# Reading an antibody interface with a biotin-requiring enzyme

The starting design is an antibody Fv set against a biotin-requiring enzyme from Zunongwangia, possibly just one domain of it.

Target: MLKFLAKLFQLSEKRNNTNAHLENLTPTGEKALITAPEIKGESEFKVSEILIENEGKAAKGQVICSLESKSLSFELESFENAILRWKCKKGDIVKTDDEIVEIELIK

Starting design: VH: EVQLVESGGGLVRPGRSLRLSCTVSGFSLSTLAISWVRQAPGKGLEWISFILRKGFGLTKEYAASVKGRFTISRDDSKNIAYLQMNSLKTEDTAVYYCTRARFYKYDDNIFYTFVVWGQGTTVTVSS VL: DIQMTQSPSSLSASVGDRVTITCRTSQDIYELLAWYQQKPGKAPKLLIFDADSLETGVPSRFSGSGSGTVFTLTISSLQPEDFAAYYCQQSFSSTVTFGQGTRLEIK

Computed backbone of the complex, before any changes:
């Protein structure tokens, strides 16, 4: 269980330090879908916070939402500079593989 | 990426107070958990305190060596975290680092690592 | 508090050598151990978290292993830029402790 969270924090292929101003970055067309993770012993999660507005920009490494179950609370980070298009809202219950957010990479 | 810059270090006499600031840029402080870690001259690392963000109740913890004397706080609207250090002792002499803590909670436990570090600010407590 | 003891306290090695540093804990911390590198005059840098998970951007010659009370950091082929102090840190307890450090000197 705990090693899954380590893998979650390593989703980004590139975690280079970047100080790019997000407002100057434009969509690349490249998209990825983030789904609710599979964690042994945990079948569903409540979306406890959404920190970036829909259609908002997030920087690589920025916390975008938090999930909680009976025993576990953790944060999801954006693994690229991206525009976020949410597939859920605060308070939703999501199960493994339910869609959480689509990200569109910006450069 | 997030950048952390510490300030407020200096030379102070034992028994006095000093407030350190950690100025955050790149991300909003409201999305971060913050910790302070110090390093005495020629010595190893010593964790001092952390503070979680509002979504986790602004939970705080302190090392036994500073509990009751030091107070961690944050002002998210200014993107500044603070370490108020009261009743300073000569053994508080160190470089003080502000760090971003990555964490998760499992049951009643918080697990964390320090993923971003500032450059440090030097505090010298001397007669 | 959980006591963390590193061995050796210092060592010298040549470029290309395989180096192993050990961290021993006073109680079971499962896999919740991190490793940091600190170069002279610089702030520490996270290398390994959750015992064996490599932080993004860290060269693959670094690896971690262990669980319970004994953990190791291995550098498979030492490079000149690996001259540094190395610290283990437990992330199991709400109060954090670091090992006393290991100084690695390049011959």
């Amino acid at each position: 269980m705990l090693k899954f969270l380590a893998k979650l924090f390593q989703l980004s292929e590139k975690r280079n330090n970047t100080n790019a101003h997000l407002e100057n970055l434009t969509p690349t067309g490249e998209k990825a879908l983030i789904t609710a993770p599979e964690i042994k012993g945990e079948s569903e999660f409540k979306v406890s916070e959404i920190l970036i507005e829909n259609e908002g920009k997030a920087a690589k490494g920025q916390v975008i939402c938090s999930l909680e179950s009976k025993s576990l609370s953790f944060e999801l980070e954006s693994f690229e500079n991206a525009i976020l298009r949410w597939k859920c809202k605060k308070g939703d219950i999501v199960k493994t593989d339910d869609e959480i957010v689509e990200i569109e990479l910006i450069k | 990426e997030v950048q952390l810059v510490e300030s407020g270090g200096g030379l102070v006499r034992p028994g006095r107070s000093l407030r350190l600031s950690c100025t955050v840029s790149g991300f909003s402080l409201s999305t971060l958990a913050i910790s302070w870690v110090r390093q005495a001259p020629g010595k190893g690392l010593e964790w001092i305190s952390f503070i979680l963000r509002k979504g986790f109740g602004l939970t705080k913890e302190y090392a036994a060596s500073v509990k009751g004397r030091f107070t961690i706080s944050r002002d998210d609207s200014k993107n500044i975290a603070y370490l108020q250090m009261n009743s300073l002792k000569t053994e508080d002499t160190a470089v003080y680092y502000c760090t971003r803590a990555r964490f998760y909670k499992y049951d009643d436990n918080i697990f964390y690592t320090f993923v971003v570090w500032g450059q440090g600010t030097t505090v010298t407590v001397s007669s | 508090d959980i006591q963390m003891t590193q061995s050796p306290s210092s060592l010298s090695a040549s470029v290309g050598d395989r180096v192993t540093i050990t961290c021993r804990t006073s109680q079971d911390i499962y896999e919740l151990l991190a490793w940091y590198q600190q170069k002279p005059g610089k702030a520490p840098k996270l290398l390994i978290f959750d015992a064996d998970s490599l932080e993004t951007g860290v060269p693959s010659r670094f690896s971690g292993s262990g669980s319970g009370t004994v953990f190791t950091l291995t550098i498979s082929s030492l490079q000149p830029e690996d001259f540094a102090a190395y610290y283990c840190q437990q992330s199991f307890s709400s109060t954090v402790t670091f090992g006393q450090g290991t100084r690695l000197e390049i011959k």

Numbering is sequential along each chain. Heavy-chain CDR-H3 runs beside the target's Ser71–Glu77 stretch, while the light chain meets its N-terminal helix. Every structure and effect described here is computed, not measured. Each mutant is compared with the template, the best design so far.

## Mutant 1

Q: Light-chain Phe49 rests on target Ala6 and Gln10, which Ser53 only grazes. What does Phe49Leu/Ser53Asn do?

A: Predicted binding is about the same, and the template stays. Leu49 keeps Ala6 and Asn53 brushes it, so their Gln10 contacts appear dispensable.

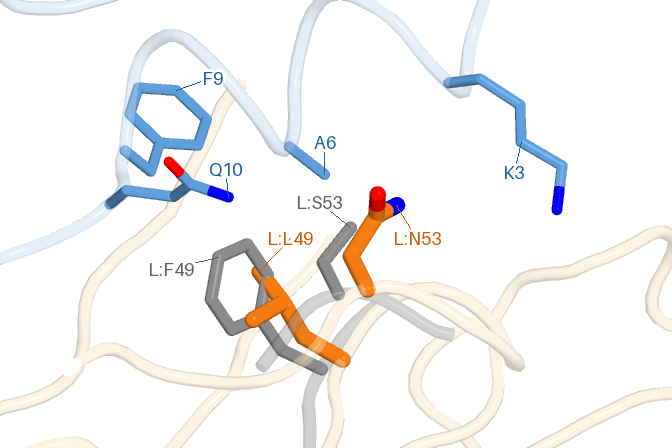
Light-chain Phe49Leu/Ser53Asn near target Ala6 and Gln10, with old side chains gray, new ones orange and target residues blue. Dashes in these pictures mark polar contacts in a single prediction; the description keeps to bonds found in a majority of the models.

## Mutant 2

Q: Light-chain Asp50 touches target Ala6, and Leu54 makes a backbone hydrogen bond to Gln10. How does Asp50Leu/Leu54Gln fare?

A: Predicted binding is weaker. Gln54 keeps the bond and Leu50 adds target Leu2 and Lys3, but heavy-chain Tyr104 loses Leu2 and Phe74. The new leucine may displace a more useful contact.

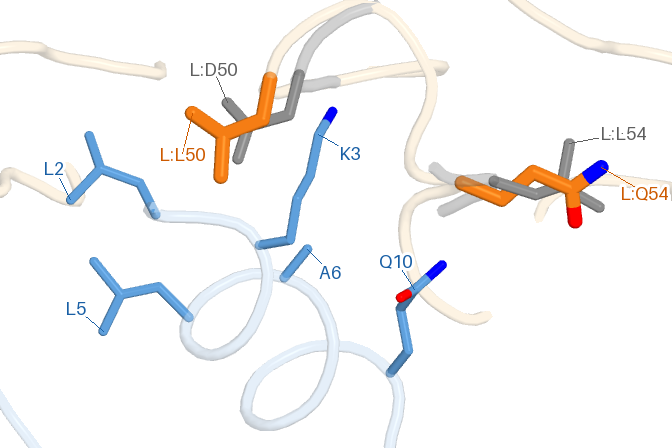
Light-chain Asp50Leu/Leu54Gln near target Leu2, Lys3, Ala6 and Gln10.

## Mutant 3

Q: Heavy-chain Phe27 lies against target Ala59, Gly61 and Gln62, and Tyr104 against Leu2, Leu5 and Phe74. What follows Phe27Ser/Tyr104Arg?

A: Predicted binding is far weaker, with no reliable placement of the antibody. A charge among hydrophobic residues is plausibly costly, though losing the ring at 27 may also matter.

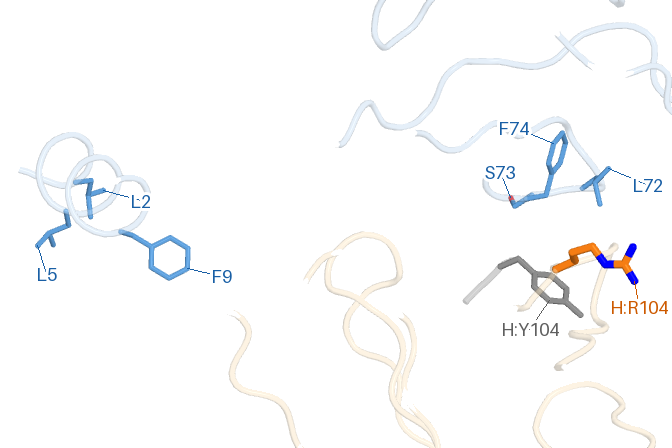
Heavy-chain Tyr104Arg near target Leu2, Leu5 and Phe74.

## Mutant 4

Q: Light-chain Leu32, in CDR-L1, touches target Leu2. What about Leu32Pro?

A: Predicted binding is stronger, making this the template. Pro32 has no consistent target contact, so contacts do not explain the gain.

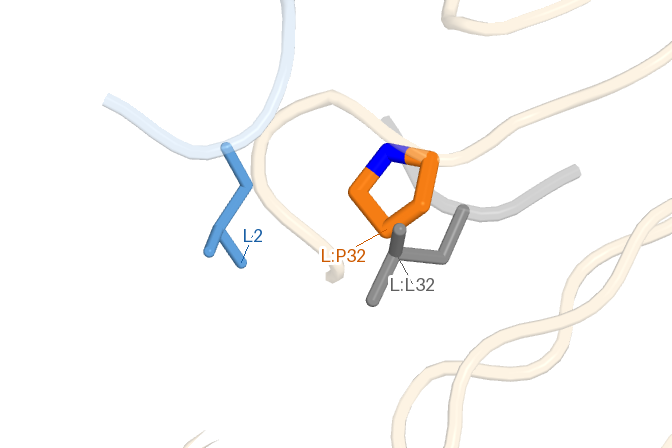
Light-chain Leu32Pro beside target Leu2.

## Mutant 5

Q: Heavy-chain Tyr104 meets target Leu2, Leu5 and Phe74, while Lys105 bonds backbone to backbone with Ser73. What does Tyr104Phe/Lys105His bring?

A: The result is weaker predicted binding. His105 keeps the bond, but Phe104 trades Leu2 for Phe4, and heavy-chain Phe56 loses target Ser66 and Ser73. Either swap may shift how the loop sits.

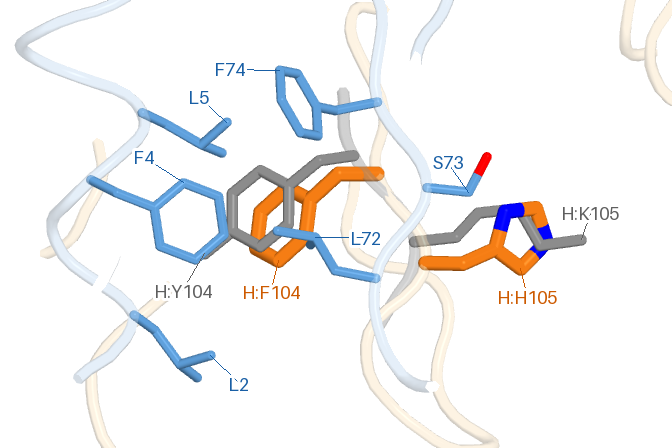
Heavy-chain Tyr104Phe/Lys105His near target Leu2, Phe4, Leu5, Ser73 and Phe74.

## Mutant 6

Q: Heavy-chain Arg53 forms salt bridges with target Glu49 and Glu75, and Asp107 shares a backbone hydrogen bond with Ser71. How does Arg53Tyr/Asp107Asn compare?

A: Predicted binding is much weaker, and the arrangement becomes uncertain. Tyrosine cannot balance two acidic side chains, making position 53 the likelier cause.

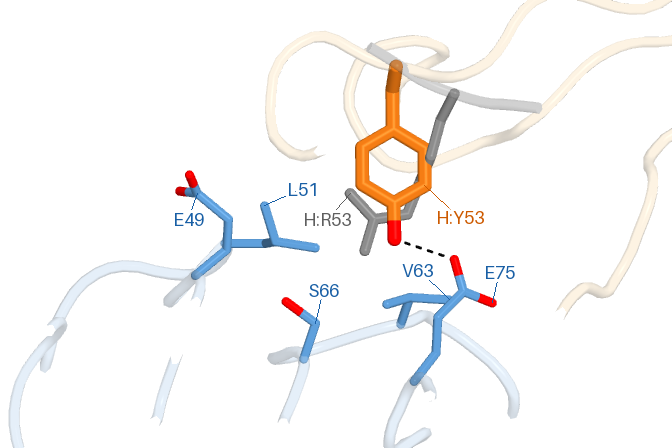
Heavy-chain Arg53Tyr near target Glu49 and Glu75.

## Mutant 7

Q: Heavy-chain Arg102 leans on target Phe9 and pairs with Glu77, while Lys105 bonds to Ser73's backbone. What happens with Arg102Asn/Lys105Asn?

A: Predicted binding becomes far weaker, leaving no dependable model of the complex. Both swaps remove positive charge near an acidic strand. The Glu77 salt bridge is a likely loss, but neither swap is tested alone.

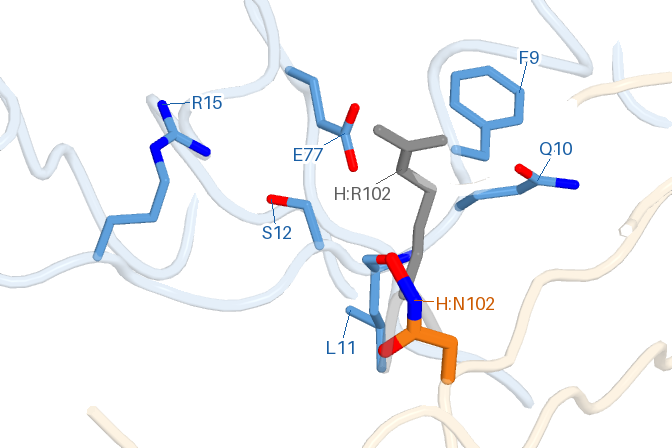
Heavy-chain Arg102Asn near target Phe9 and Glu77.

## Mutant 8

Q: Heavy-chain Tyr106 covers target Met1, Leu2, Ser71 and Leu72, and Asp107 bonds to Ser71's backbone. What comes of Tyr106Asp/Asp107Ser?

A: This mutant has much weaker predicted binding. Both new residues merely skim Ser71, and the backbone bond is gone. A small, charged aspartate probably cannot replace a ring on this largely hydrophobic surface.

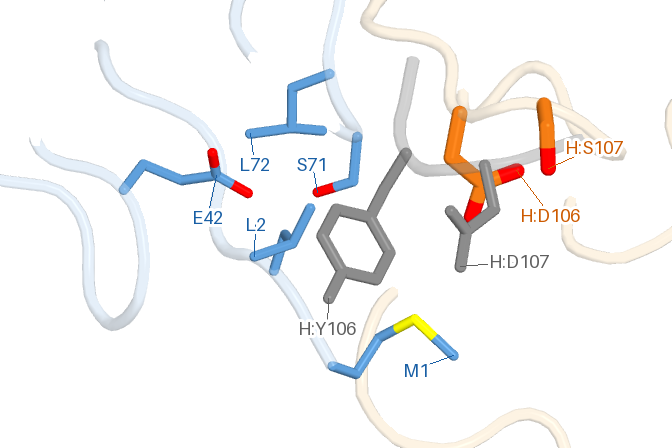
Heavy-chain Tyr106Asp/Asp107Ser near target Met1, Leu2, Ser71 and Leu72.

## Mutant 9

Q: Heavy-chain Phe27 contacts target Ala59, Gly61 and Gln62. In the template, light-chain Thr56 hydrogen-bonds to Ser12's backbone and touches Glu13 and Arg15. What does heavy-chain Phe27Ile/light-chain Thr56Ala do?

A: Predicted binding is weaker. Ile27 retains only Gln62, and Ala56, lacking a hydroxyl, loses the bond and hardly reaches the target. Either loss could be responsible.

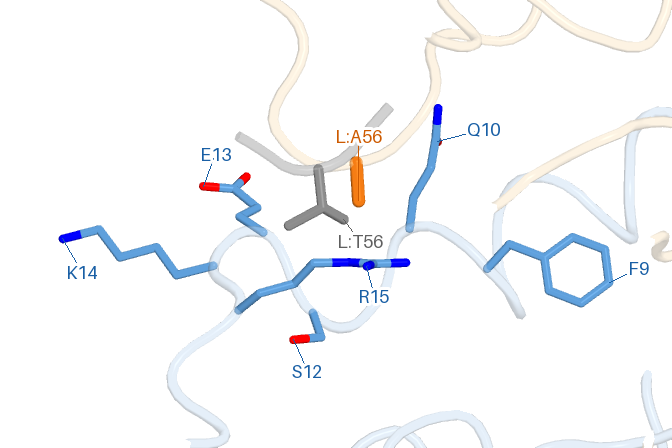
Light-chain Thr56Ala near target Ser12, Glu13 and Arg15.

## Mutant 10

Q: Heavy-chain Arg53 bridges target Glu49 and Glu75, and light-chain Ser53 now touches Lys7. How does heavy-chain Arg53Leu/light-chain Ser53Ile fare?

A: Far weaker binding is predicted, with no trustworthy placement. Both mutants lacking this arginine behave alike, suggesting that the glutamates need a positive partner, though each carries a second swap.

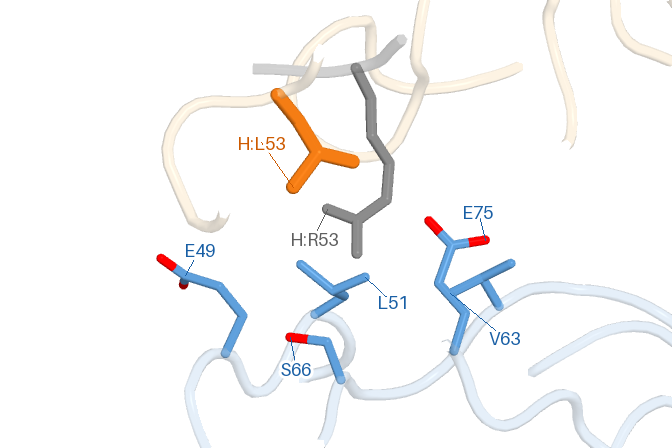
Heavy-chain Arg53Leu near target Glu49 and Glu75.

## Mutant 11

Q: Heavy-chain Asp107 bonds to target Ser71's backbone, and light-chain Ser53 touches Lys7. What follows heavy-chain Asp107Leu/light-chain Ser53Asn?

A: Predicted binding is essentially unchanged, so the template stays. Leu107 keeps the bond and also rests on Ser71, while Asn53 moves to Gln10. A backbone bond needs no acidic side chain, which may explain the tolerance.

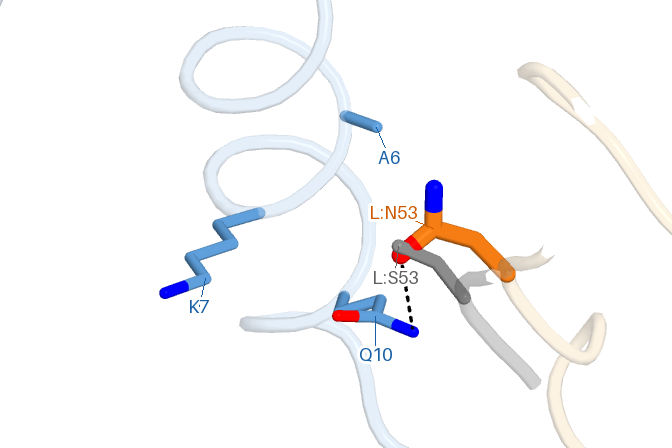
Light-chain Ser53Asn near target Ala6, Lys7 and Gln10.

## Mutant 12

Q: Heavy-chain Ser28 has no regular target contact, and Asp107 bonds to target Ser71's backbone. What about Ser28Gly/Asp107Tyr?

A: Stronger binding is predicted, and both swaps join the template. Gly28 stays out of contact, while Tyr107 keeps the bond and lies against Ser71. Light-chain Tyr30 gains target Met1, though light-chain Glu31 loses Lys3. The ring may help, but Leu107 touched Ser71 too, and the glycine could contribute.

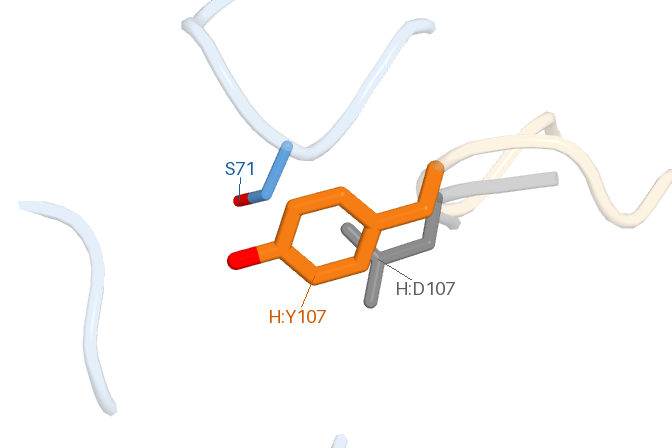
Heavy-chain Asp107Tyr beside target Ser71.

## Mutant 13

Q: Neither heavy-chain Ala101 nor light-chain Pro32 consistently touches the target. What does heavy-chain Ala101Ile/light-chain Pro32Leu do?

A: Predicted binding is stronger, and this becomes the template. Leu32 regains target Leu2, while heavy-chain Tyr104 gains Leu72 and Tyr106 loses Leu2. Ile101 makes no lasting target contact. Since proline earlier outperformed leucine, Ile101 may help by shaping CDR-H3, or position 32's preference may depend on the other swaps.

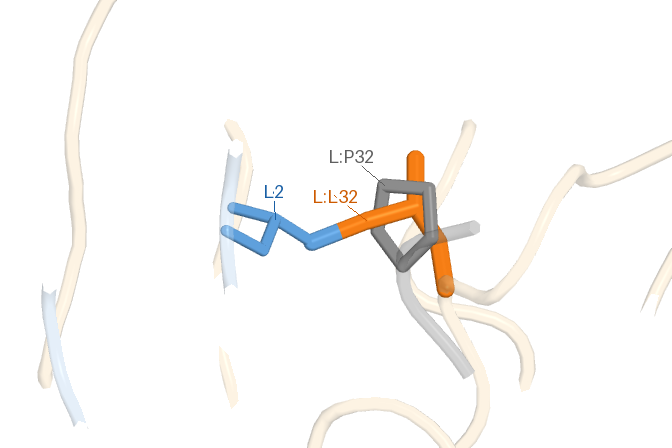
Light-chain Pro32Leu beside target Leu2.

## Mutant 14

Q: Heavy-chain Phe103 rests on target Glu75, and Tyr106 on Met1, Ser71 and Leu72. How does Phe103Asn/Tyr106Phe compare?

A: Predicted binding comes out weaker. Phe106 keeps the same partners, whereas Asn103 scarcely reaches Glu75. That points to the lost ring at 103, although the hydroxyl at 106 may count.

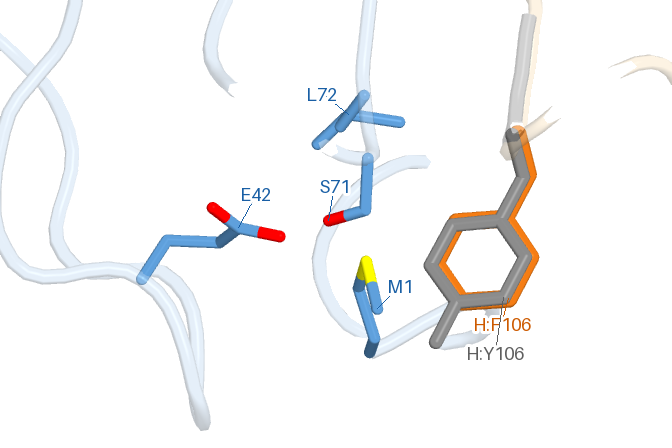
Heavy-chain Tyr106Phe near target Met1, Ser71 and Leu72.

## What this target wants

The best design is mutant 13, with far stronger predicted binding than the start and a confidently modelled interface. It carries heavy-chain Ser28Gly/Ala101Ile/Asp107Tyr, and its light chain is back to the original.

Final design: VH: EVQLVESGGGLVRPGRSLRLSCTVSGFGLSTLAISWVRQAPGKGLEWISFILRKGFGLTKEYAASVKGRFTISRDDSKNIAYLQMNSLKTEDTAVYYCTRIRFYKYYDNIFYTFVVWGQGTTVTVSS VL: DIQMTQSPSSLSASVGDRVTITCRTSQDIYELLAWYQQKPGKAPKLLIFDADSLETGVPSRFSGSGSGTVFTLTISSLQPEDFAAYYCQQSFSSTVTFGQGTRLEIK

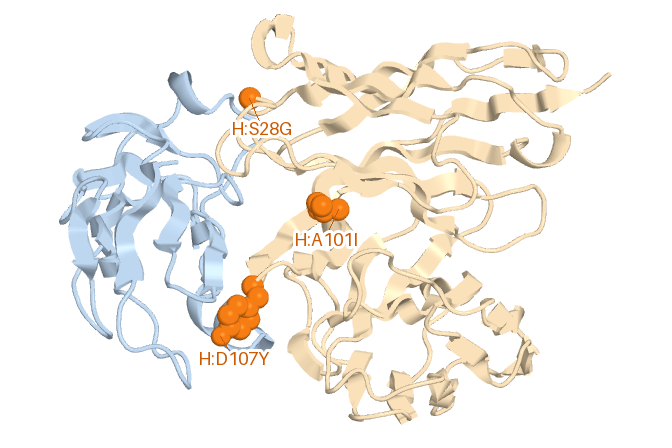
The final complex, with the target pale blue, the antibody pale orange and changed side chains as orange spheres.

The predictions favor heavy-chain arginines facing the target's acidic residues: Arg53 for Glu49 and Glu75, and Arg102 for Glu77, which the untested Arg100 also meets. They favor heavy-chain aromatics too: Phe27 on the loop around Gly61, Phe103 on Glu75, and Tyr104 and Tyr106 on the hydrophobic patch around Leu72.

Heavy-chain positions 105 and 107 supply backbone bonds to target Ser73 and Ser71, and 107 accepts bulky, uncharged side chains. In the light chain, the best design keeps Leu32, Asp50 and Thr56 against the target's N-terminal region, while modest swaps at 49 and 53 appear tolerated.

Because most swaps come in pairs, these preferences are inferences. The predictions argue against neutralizing heavy-chain Arg53 or Arg102, shrinking the contacting rings, or placing charge at heavy-chain 104 or 106.